# Substitutions in a nanobody against a Kineosporiaceae anti-anti-sigma factor

The nanobody covers a surface of the Kineosporiaceae anti-anti-sigma factor formed by two helical stretches and their adjoining loops, where valines, leucines and phenylalanines lie beside serines, aspartates and arginines. None of these binders has been made or assayed; all structures and binding effects are computed.

Target: MRLEALPERRNGVRVLRAHGELDVTAAPAVLPGVPDLVADAAAVVLDLSALSFFDSAGVRLVDQLSRECTRSRAPFRVVAPPRTPSRRVLELVGLDALADDDLPAALRAVGGAVGSGGAGGA

Starting nanobody: QVQLVESGGGLVQAGGSLRLSCAASGIISSIEFLGWYRQAPGKERELVAGILTDSGVTYYADSVKGRFTISRDNAKNTVYLQMNSLKPEDTAVYYCAAIKNLYTRKEYWGQGTQVTVSS

Here is the predicted structure of the unmutated complex.
């Protein structure tokens, strides 16, 4: 599993794209770094659309990112297209309120929150 | 194969409490997530509370946080839902689920138990 940071956006939105399989073998390499992934971001989007596998370790990653963003007052959204396994997992564990259908939708959702929250605010 | 049987549902006045139990039989190794879900008439089934089995981390719907508590007894293969401060909007059929594989949708569901909260 690999998290790719997409090119930095001018409004401070950080887009992280997950590739491969996010499972129990990958989680120890990723979870400790979550605070650094969200540091200084105005908002965070986790894009799961390229992920080939997503289980309980992926749920913990989403949960940890959400908690860290709440601490830093940054909006957080997850791209999980409808009717995909990733979307189903989020629904099953009660995290589907974080989900948007595609990257443009997630960017609009955080862009609205960033714009309404003022400069530098989550 | 896993079989799940819920019990403890019933009629209760608003402000009251109920404890739901879910007894599992069969092979329950390799379960990733244990959860209570509910479905009110005309609504979609929603998560109420769940446990990730590898970490013990719990998840709750916002509407039940502070009022409901999920727990498990590994020795008895039983999952519980303690429901306090019940409201009429908690009225639903409550289902226990054991999710063996979240991604491939290997899921086992109980038959459901009715909870009715009168005002």
């Amino acid at each position: 599993m690999r998290l790719e940071a997409l090119p930095e956006r001018r409004n401070g939105v950080r887009v992280l794209r997950a590739h491969g399989e996010l499972d129990v073998t990958a989680a120890p390499a990723v979870l400790p770094g979550v605070p650094d992934l969200v540091a200084d971001a105005a908002a965070v989007v986790l894009d799961l659309s390229a992920l080939s596998f997503f289980d309980s370790a992926g749920v913990r990653l989403v949960d940890q990112l959400s908690r860290e963003c709440t601490r830093s007052r940054a909006p957080f959204r997850v791209v999980a297209p409808p009717r995909t396994p990733s979307r189903r997992v989020l629904e099953l564990v009660g995290l589907d309120a974080l989900a948007d259908d595609d990257l443009p939708a997630a960017l609009r959702a955080v862009g609205g929150a960033v714009g309404s929250g003022g400069a530098g605010g989550a | 194969q896993v079989q799940l049987v819920e019990s403890g549902g019933g009629l209760v006045q608003a402000g009251g409490s109920l404890r739901l139990s879910c007894a599992a039989s069969g092979i329950i190794s390799s379960i990733e997530f244990l959860g209570w879900y509910r479905q009110a008439p005309g609504k979609e089934r929603e998560l109420v509370a769940g446990i990730l089995t590898d970490s013990g981390v719990t998840y709750y719907a916002d509407s039940v946080k502070g009022r409901f508590t999920i727990s498990r007894d590994n020795a008895k293969n039983t999952v519980y839902l303690q429901m306090n401060s019940l409201k009429p909007e908690d009225t639903a059929v409550y289902y226990c689920a054991a999710i063996k594989n979240l991604y491939t949708r290997k899921e086992y569901w109980g038959q459901g138990t009715q909870v009715t909260v009168s005002s």

Numbering is sequential along each chain, not by an antibody scheme. Each mutant derives from the best design so far, called the parent, and target residues are always labelled as such.

## Y103→F

Y103, in the binding loop CDR3, hydrogen-bonds to the backbone of target S52 and lies against target S52, F53, F54 and P85. The predicted effect of Y103→F on binding, judged against the parent, is a large reduction. No reliable complex emerges. Only the hydroxyl is removed, suggesting that its hydrogen bond helps seat the loop.

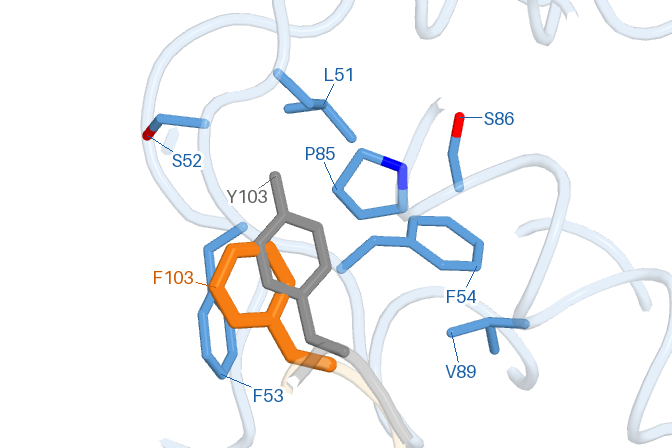
Y103→F near target S52, F53, F54 and P85, with the old side chain gray, the new one orange and target residues blue. The close-ups each come from a single predicted structure, whose polar contacts are dashed; the text follows the consensus of the predictions, so the two can differ.

## F33→V, Y103→I and E107→A

F33 in CDR1 contacts target V93, Y103 meets the loop at target S52, and E107 in CDR3 grazes target L92. Put simply, substituting valine, isoleucine and alanine, respectively, is predicted to make the binder hold far less tightly. Its placement becomes uncertain, plausibly through the loss of two aromatic rings, although no substitution is isolated.

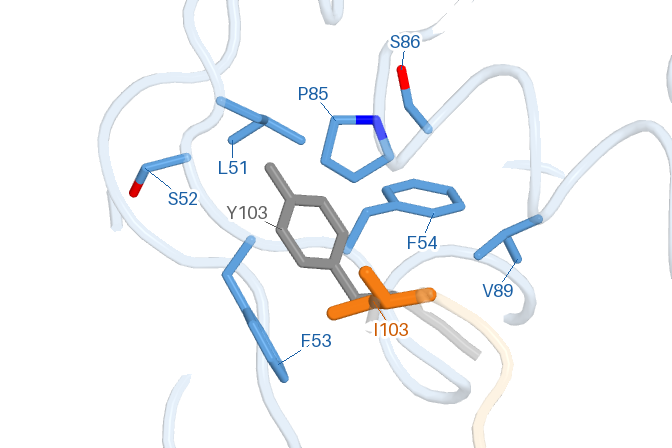
Y103→I beside target S52, F53, F54 and P85.

## L52→K, N101→S and L102→A

Three changes are made: L52→K in CDR2, and N101→S and L102→A in CDR3. L52 touches target S56, V59 and R60, L102 touches target S56, V89 and L92, and N101 has no stable partner. The computed outcome for binding is a steep decline, with no dependable arrangement. Lysine may repel target R60, and alanine may leave a hydrophobic gap.

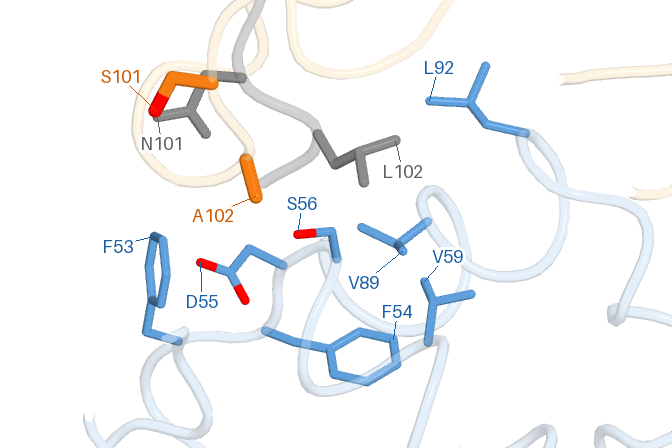
L102→A and N101→S, overlaid on the parent's pose, near target S56, V89 and L92.

## S55→R

S55 in CDR2 rests against target R60. The modelled effect of S55→R is a reduction in binding. The new arginine still touches target R60, probably at the cost of repulsion between positive charges. Binder I99 gains contact with target L92, but binder L52 loses target R60, Y103 no longer packs against target S52, and D54 loses its hydrogen bond to target S56.

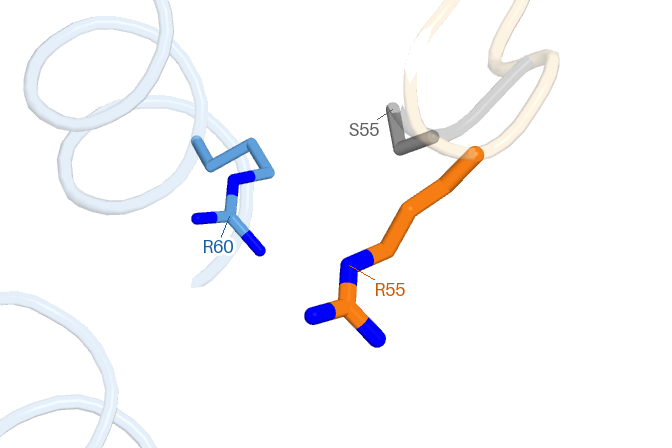
S55→R beside target R60.

## F33→L

The ring of F33 leans on target V93. With F33→L, the binder is expected to hold about as tightly as before, and the parent is retained. Leucine only brushes target L92 and V93, so close aromatic packing here appears dispensable.

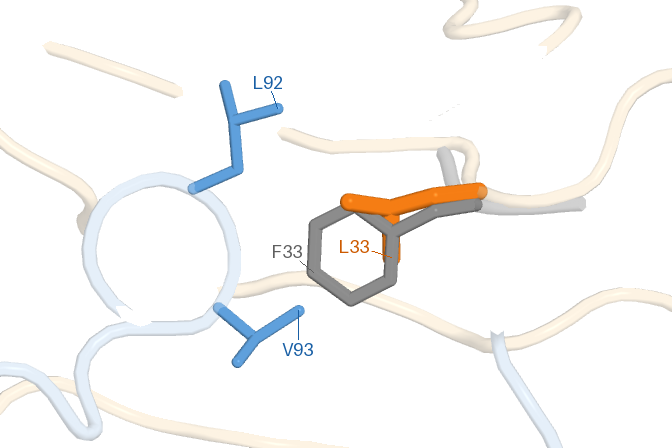
F33→L beside target L92 and V93.

## Y59→W

One change is made in CDR2: Y59→W, at a tyrosine touching target V59, D63 and L95. The predicted outcome for binding is an improvement, and this mutant becomes the parent.

Tryptophan keeps target V59 and L95, exchanges target D63 for V93, and hydrogen-bonds to that valine's backbone. Its larger ring probably suits this hydrophobic patch while supplying an NH donor. Elsewhere, binder T58 gains a backbone hydrogen bond to target R67, and I99 meets target L92. Binder D54 loses its bond to target S56, and Y103 and R105 lose packing against target S52 and R88, respectively.

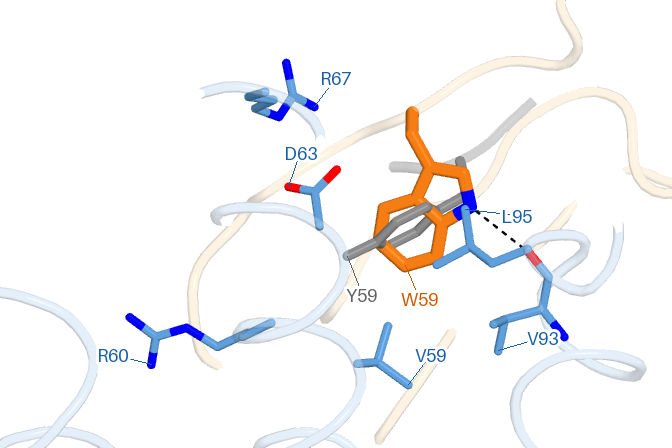
Y59→W among target V59, D63, V93 and L95.

## E32→D

E32 in CDR1 lies near the similarly negative target D55. Against the new parent, the computed effect of E32→D is a large reduction in binding. The complex cannot be modelled with confidence. Aspartate retains the charge on a shorter side chain, and the contacts do not explain so large a loss.

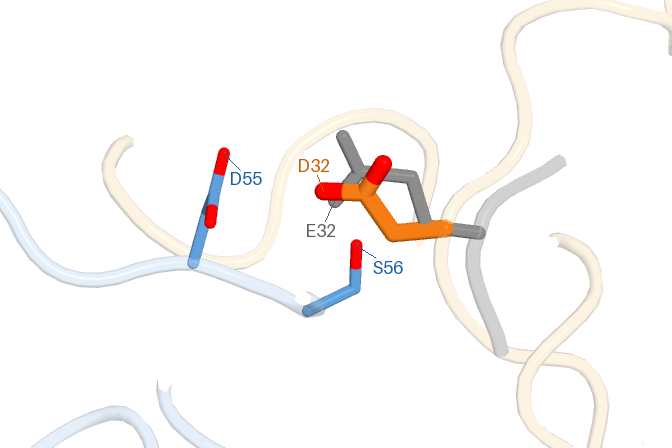
E32→D near target D55 and S56.

## V57→R, W59→Y and N101→S

V57 in CDR2 skims target D63 and R67, W59 covers target V59, V93 and L95, and N101 makes no lasting contact. Together, V57→R, W59→Y and N101→S leave predicted binding about the same, so the parent stays.

R57 forms a salt bridge with target D63 while lying against the positive target R67. Y59 resumes its original contacts and D54 regains target S56, whereas T58 and E107 lose their hold on target R67 and L92. The salt bridge may offset the loss of tryptophan.

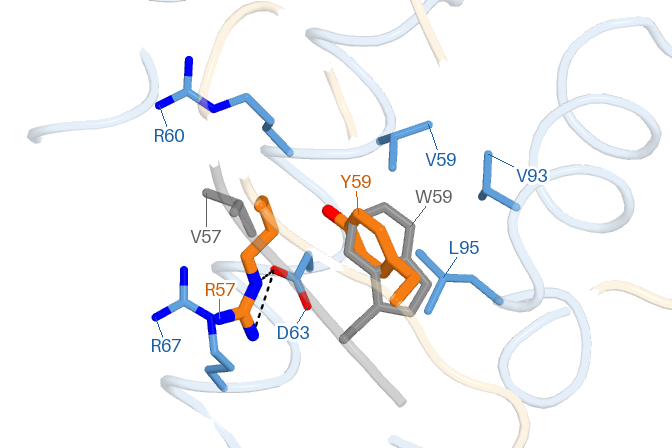
W59→Y and V57→R near target V59, D63, R67 and V93.

## S55→H

The substitution S55→H replaces the serine adjoining target R60. The expected outcome for binding is a sharp decline, without a trustworthy placement. Since arginine also fares worse than serine, this position may have little room for bulk.

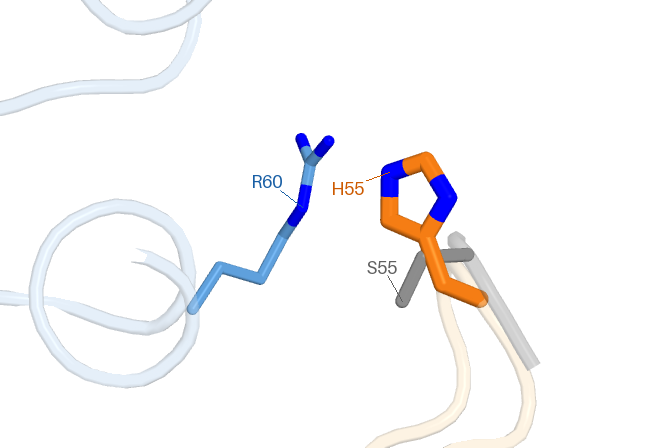
S55→H beside target R60.

## Y103→S

In this parent, Y103 lies against target F53 and P85. The predicted effect of Y103→S is a large loss of binding, and the interface is unresolved. Serine has a hydroxyl but lacks the ring's reach and surface. Taken with the phenylalanine mutant, this suggests that both parts of tyrosine matter.

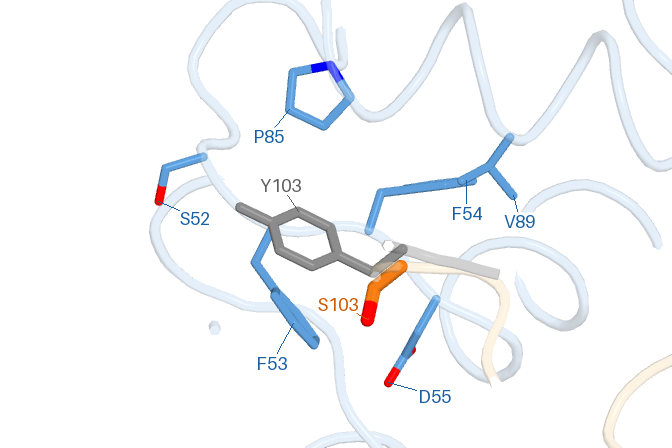
Y103→S near target S52, F53 and P85.

## F33→I, T58→E and I99→F

F33 contacts target V93, the backbone of T58 in CDR2 bonds to target R67, and I99 in CDR3 contacts target L92. Put simply, F33→I, T58→E and I99→F make the modelled binder hold much more weakly. No convincing complex results. Reshaping two side chains over adjacent target residues may spoil their fit, but the individual effects cannot be separated.

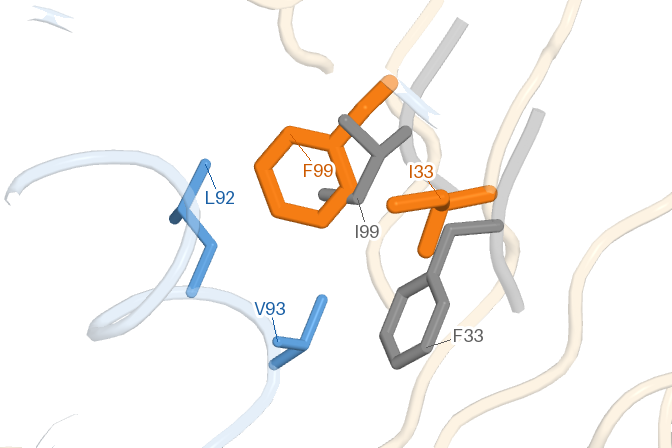
I99→F and F33→I beside target L92 and V93.

## F33→I, T58→A and L102→M

This mutant combines F33→I, T58→A and L102→M. F33 and T58 meet target V93 and R67, while L102 spans target D55, S56, V89 and L92. The computed outcome is a steep decline in binding, with the orientation left in doubt. Isoleucine's branching near the backbone or methionine's flexibility could disturb packing; neither is examined alone.

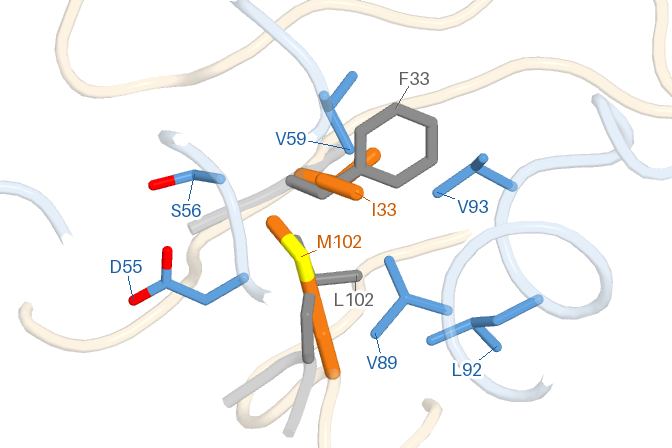
L102→M and F33→I near target S56, V89, L92 and V93.

## K100→L

K100 in CDR3 has no persistent contact with the target. The predicted effect of K100→L is a large reduction in binding, with no well-defined complex. Direct contacts offer no explanation, though lysine might help maintain the loop's shape.

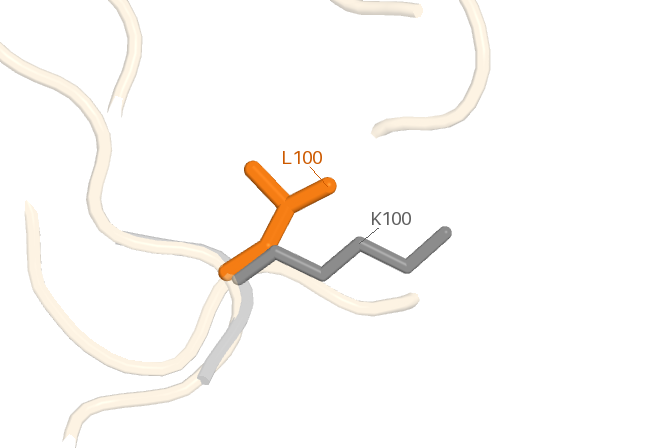
K100→L, with no target residue close enough to be drawn.

## D54→A

D54 in CDR2 makes only glancing contact with target S56 and R60. In short, D54→A is expected to loosen binding greatly. The mutant cannot be placed reliably. The carboxylate may attract target R60 or organize the CDR2 turn, and alanine would lack its charge and hydrogen bonds.

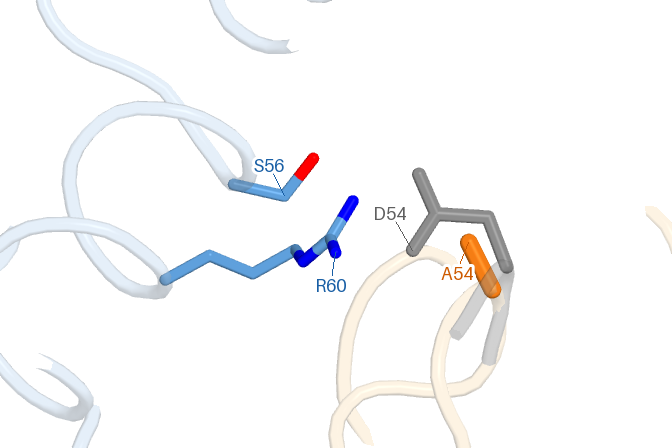
D54→A near target S56 and R60.

## L52→G, Y103→R and R105→K

The changes are L52→G, Y103→R and R105→K. L52 contacts target S56, V59 and R60, Y103 contacts target F53 and P85, and R105 in CDR3 grazes target R88 and L92. The modelled outcome is a large decline in binding, leaving the geometry uncertain. Losing the leucine side chain and the tyrosine ring plausibly weakens two loops at once.

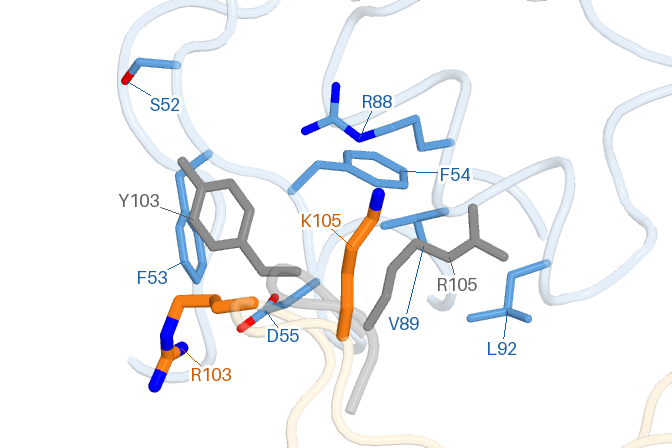
Y103→R and R105→K, overlaid on the parent's pose, near target F53, R88 and L92.

## V57→R, T58→A and E107→S

V57 lightly touches target D63 and R67, the T58 backbone bonds to target R67, and E107 rests on target L92. The predicted effect of V57→R, T58→A and E107→S is an improvement in binding, and all three pass into the new parent.

R57 again pairs with target D63 and lies against target R67 despite their like charges. A58 and S107 make no stable contacts, while binder D54 gains a salt bridge to target R60. These charge pairs, with W59 retained, probably account for the gain, although no single substitution can be credited.

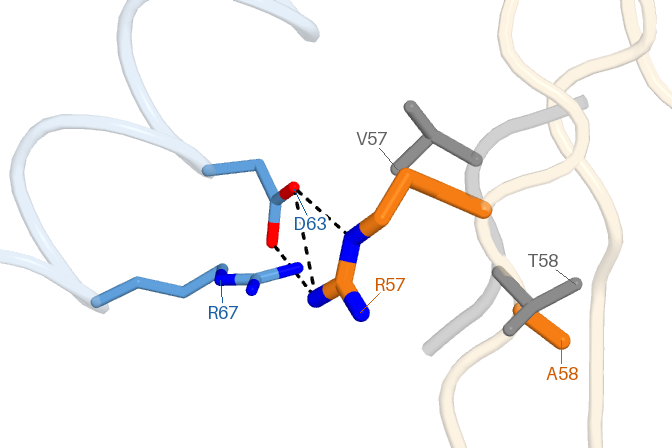
V57→R and T58→A beside target D63 and R67.

## E32→I, F33→L and R57→E

E32 touches target S56 near target D55, F33 contacts target V93, and R57 pairs with target D63 alongside target R67. Put simply, E32→I, F33→L and R57→E are predicted to make the binder hold far less tightly, and the parent is kept. No credible complex is obtained. Because F33→L alone is neutral in the starting design, likelier causes are repulsion between E57 and target D63, or the loss of E32.

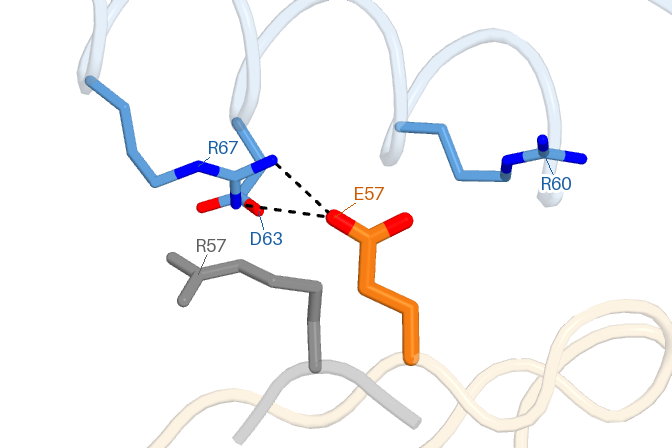
R57→E near target R60, D63 and R67.

## The resulting design

The best design carries V57→R, T58→A, Y59→W and E107→S. Its predicted binding is far better than that of the starting nanobody, and its interface is modelled with moderate confidence.

Final nanobody: QVQLVESGGGLVQAGGSLRLSCAASGIISSIEFLGWYRQAPGKERELVAGILTDSGRAWYADSVKGRFTISRDNAKNTVYLQMNSLKPEDTAVYYCAAIKNLYTRKSYWGQGTQVTVSS

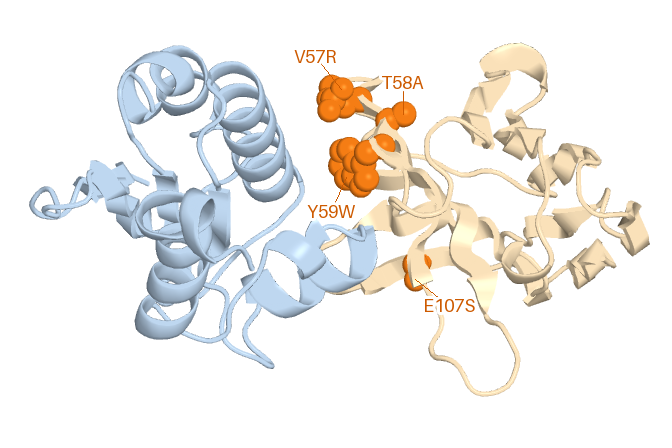
The final complex, with the target pale blue, the binder pale orange and side chains that differ from the start as orange spheres.

## What the predictions favor

The predictions favor hydrophobic cover over target V59, V89, L92, V93 and L95. The binder supplies it through W59, L52, L102, I99 and phenylalanine at 33, where leucine also appears tolerated, supported by the unvaried framework residues Y37 and L47. Aromatic side chains that also bond to the target backbone seem especially suitable: tryptophan at binder position 59 and tyrosine at 103.

Beside this patch, the favored charges are complementary, with binder R57 facing target D63 and binder D54 facing target R60. The models argue against enlarging binder S55, replacing Y103, or reshaping several packing residues together. They also disfavor E32→D, D54→A and K100→L, so a binder residue with sparse or apparently unfavorable contacts should not be assumed free to change.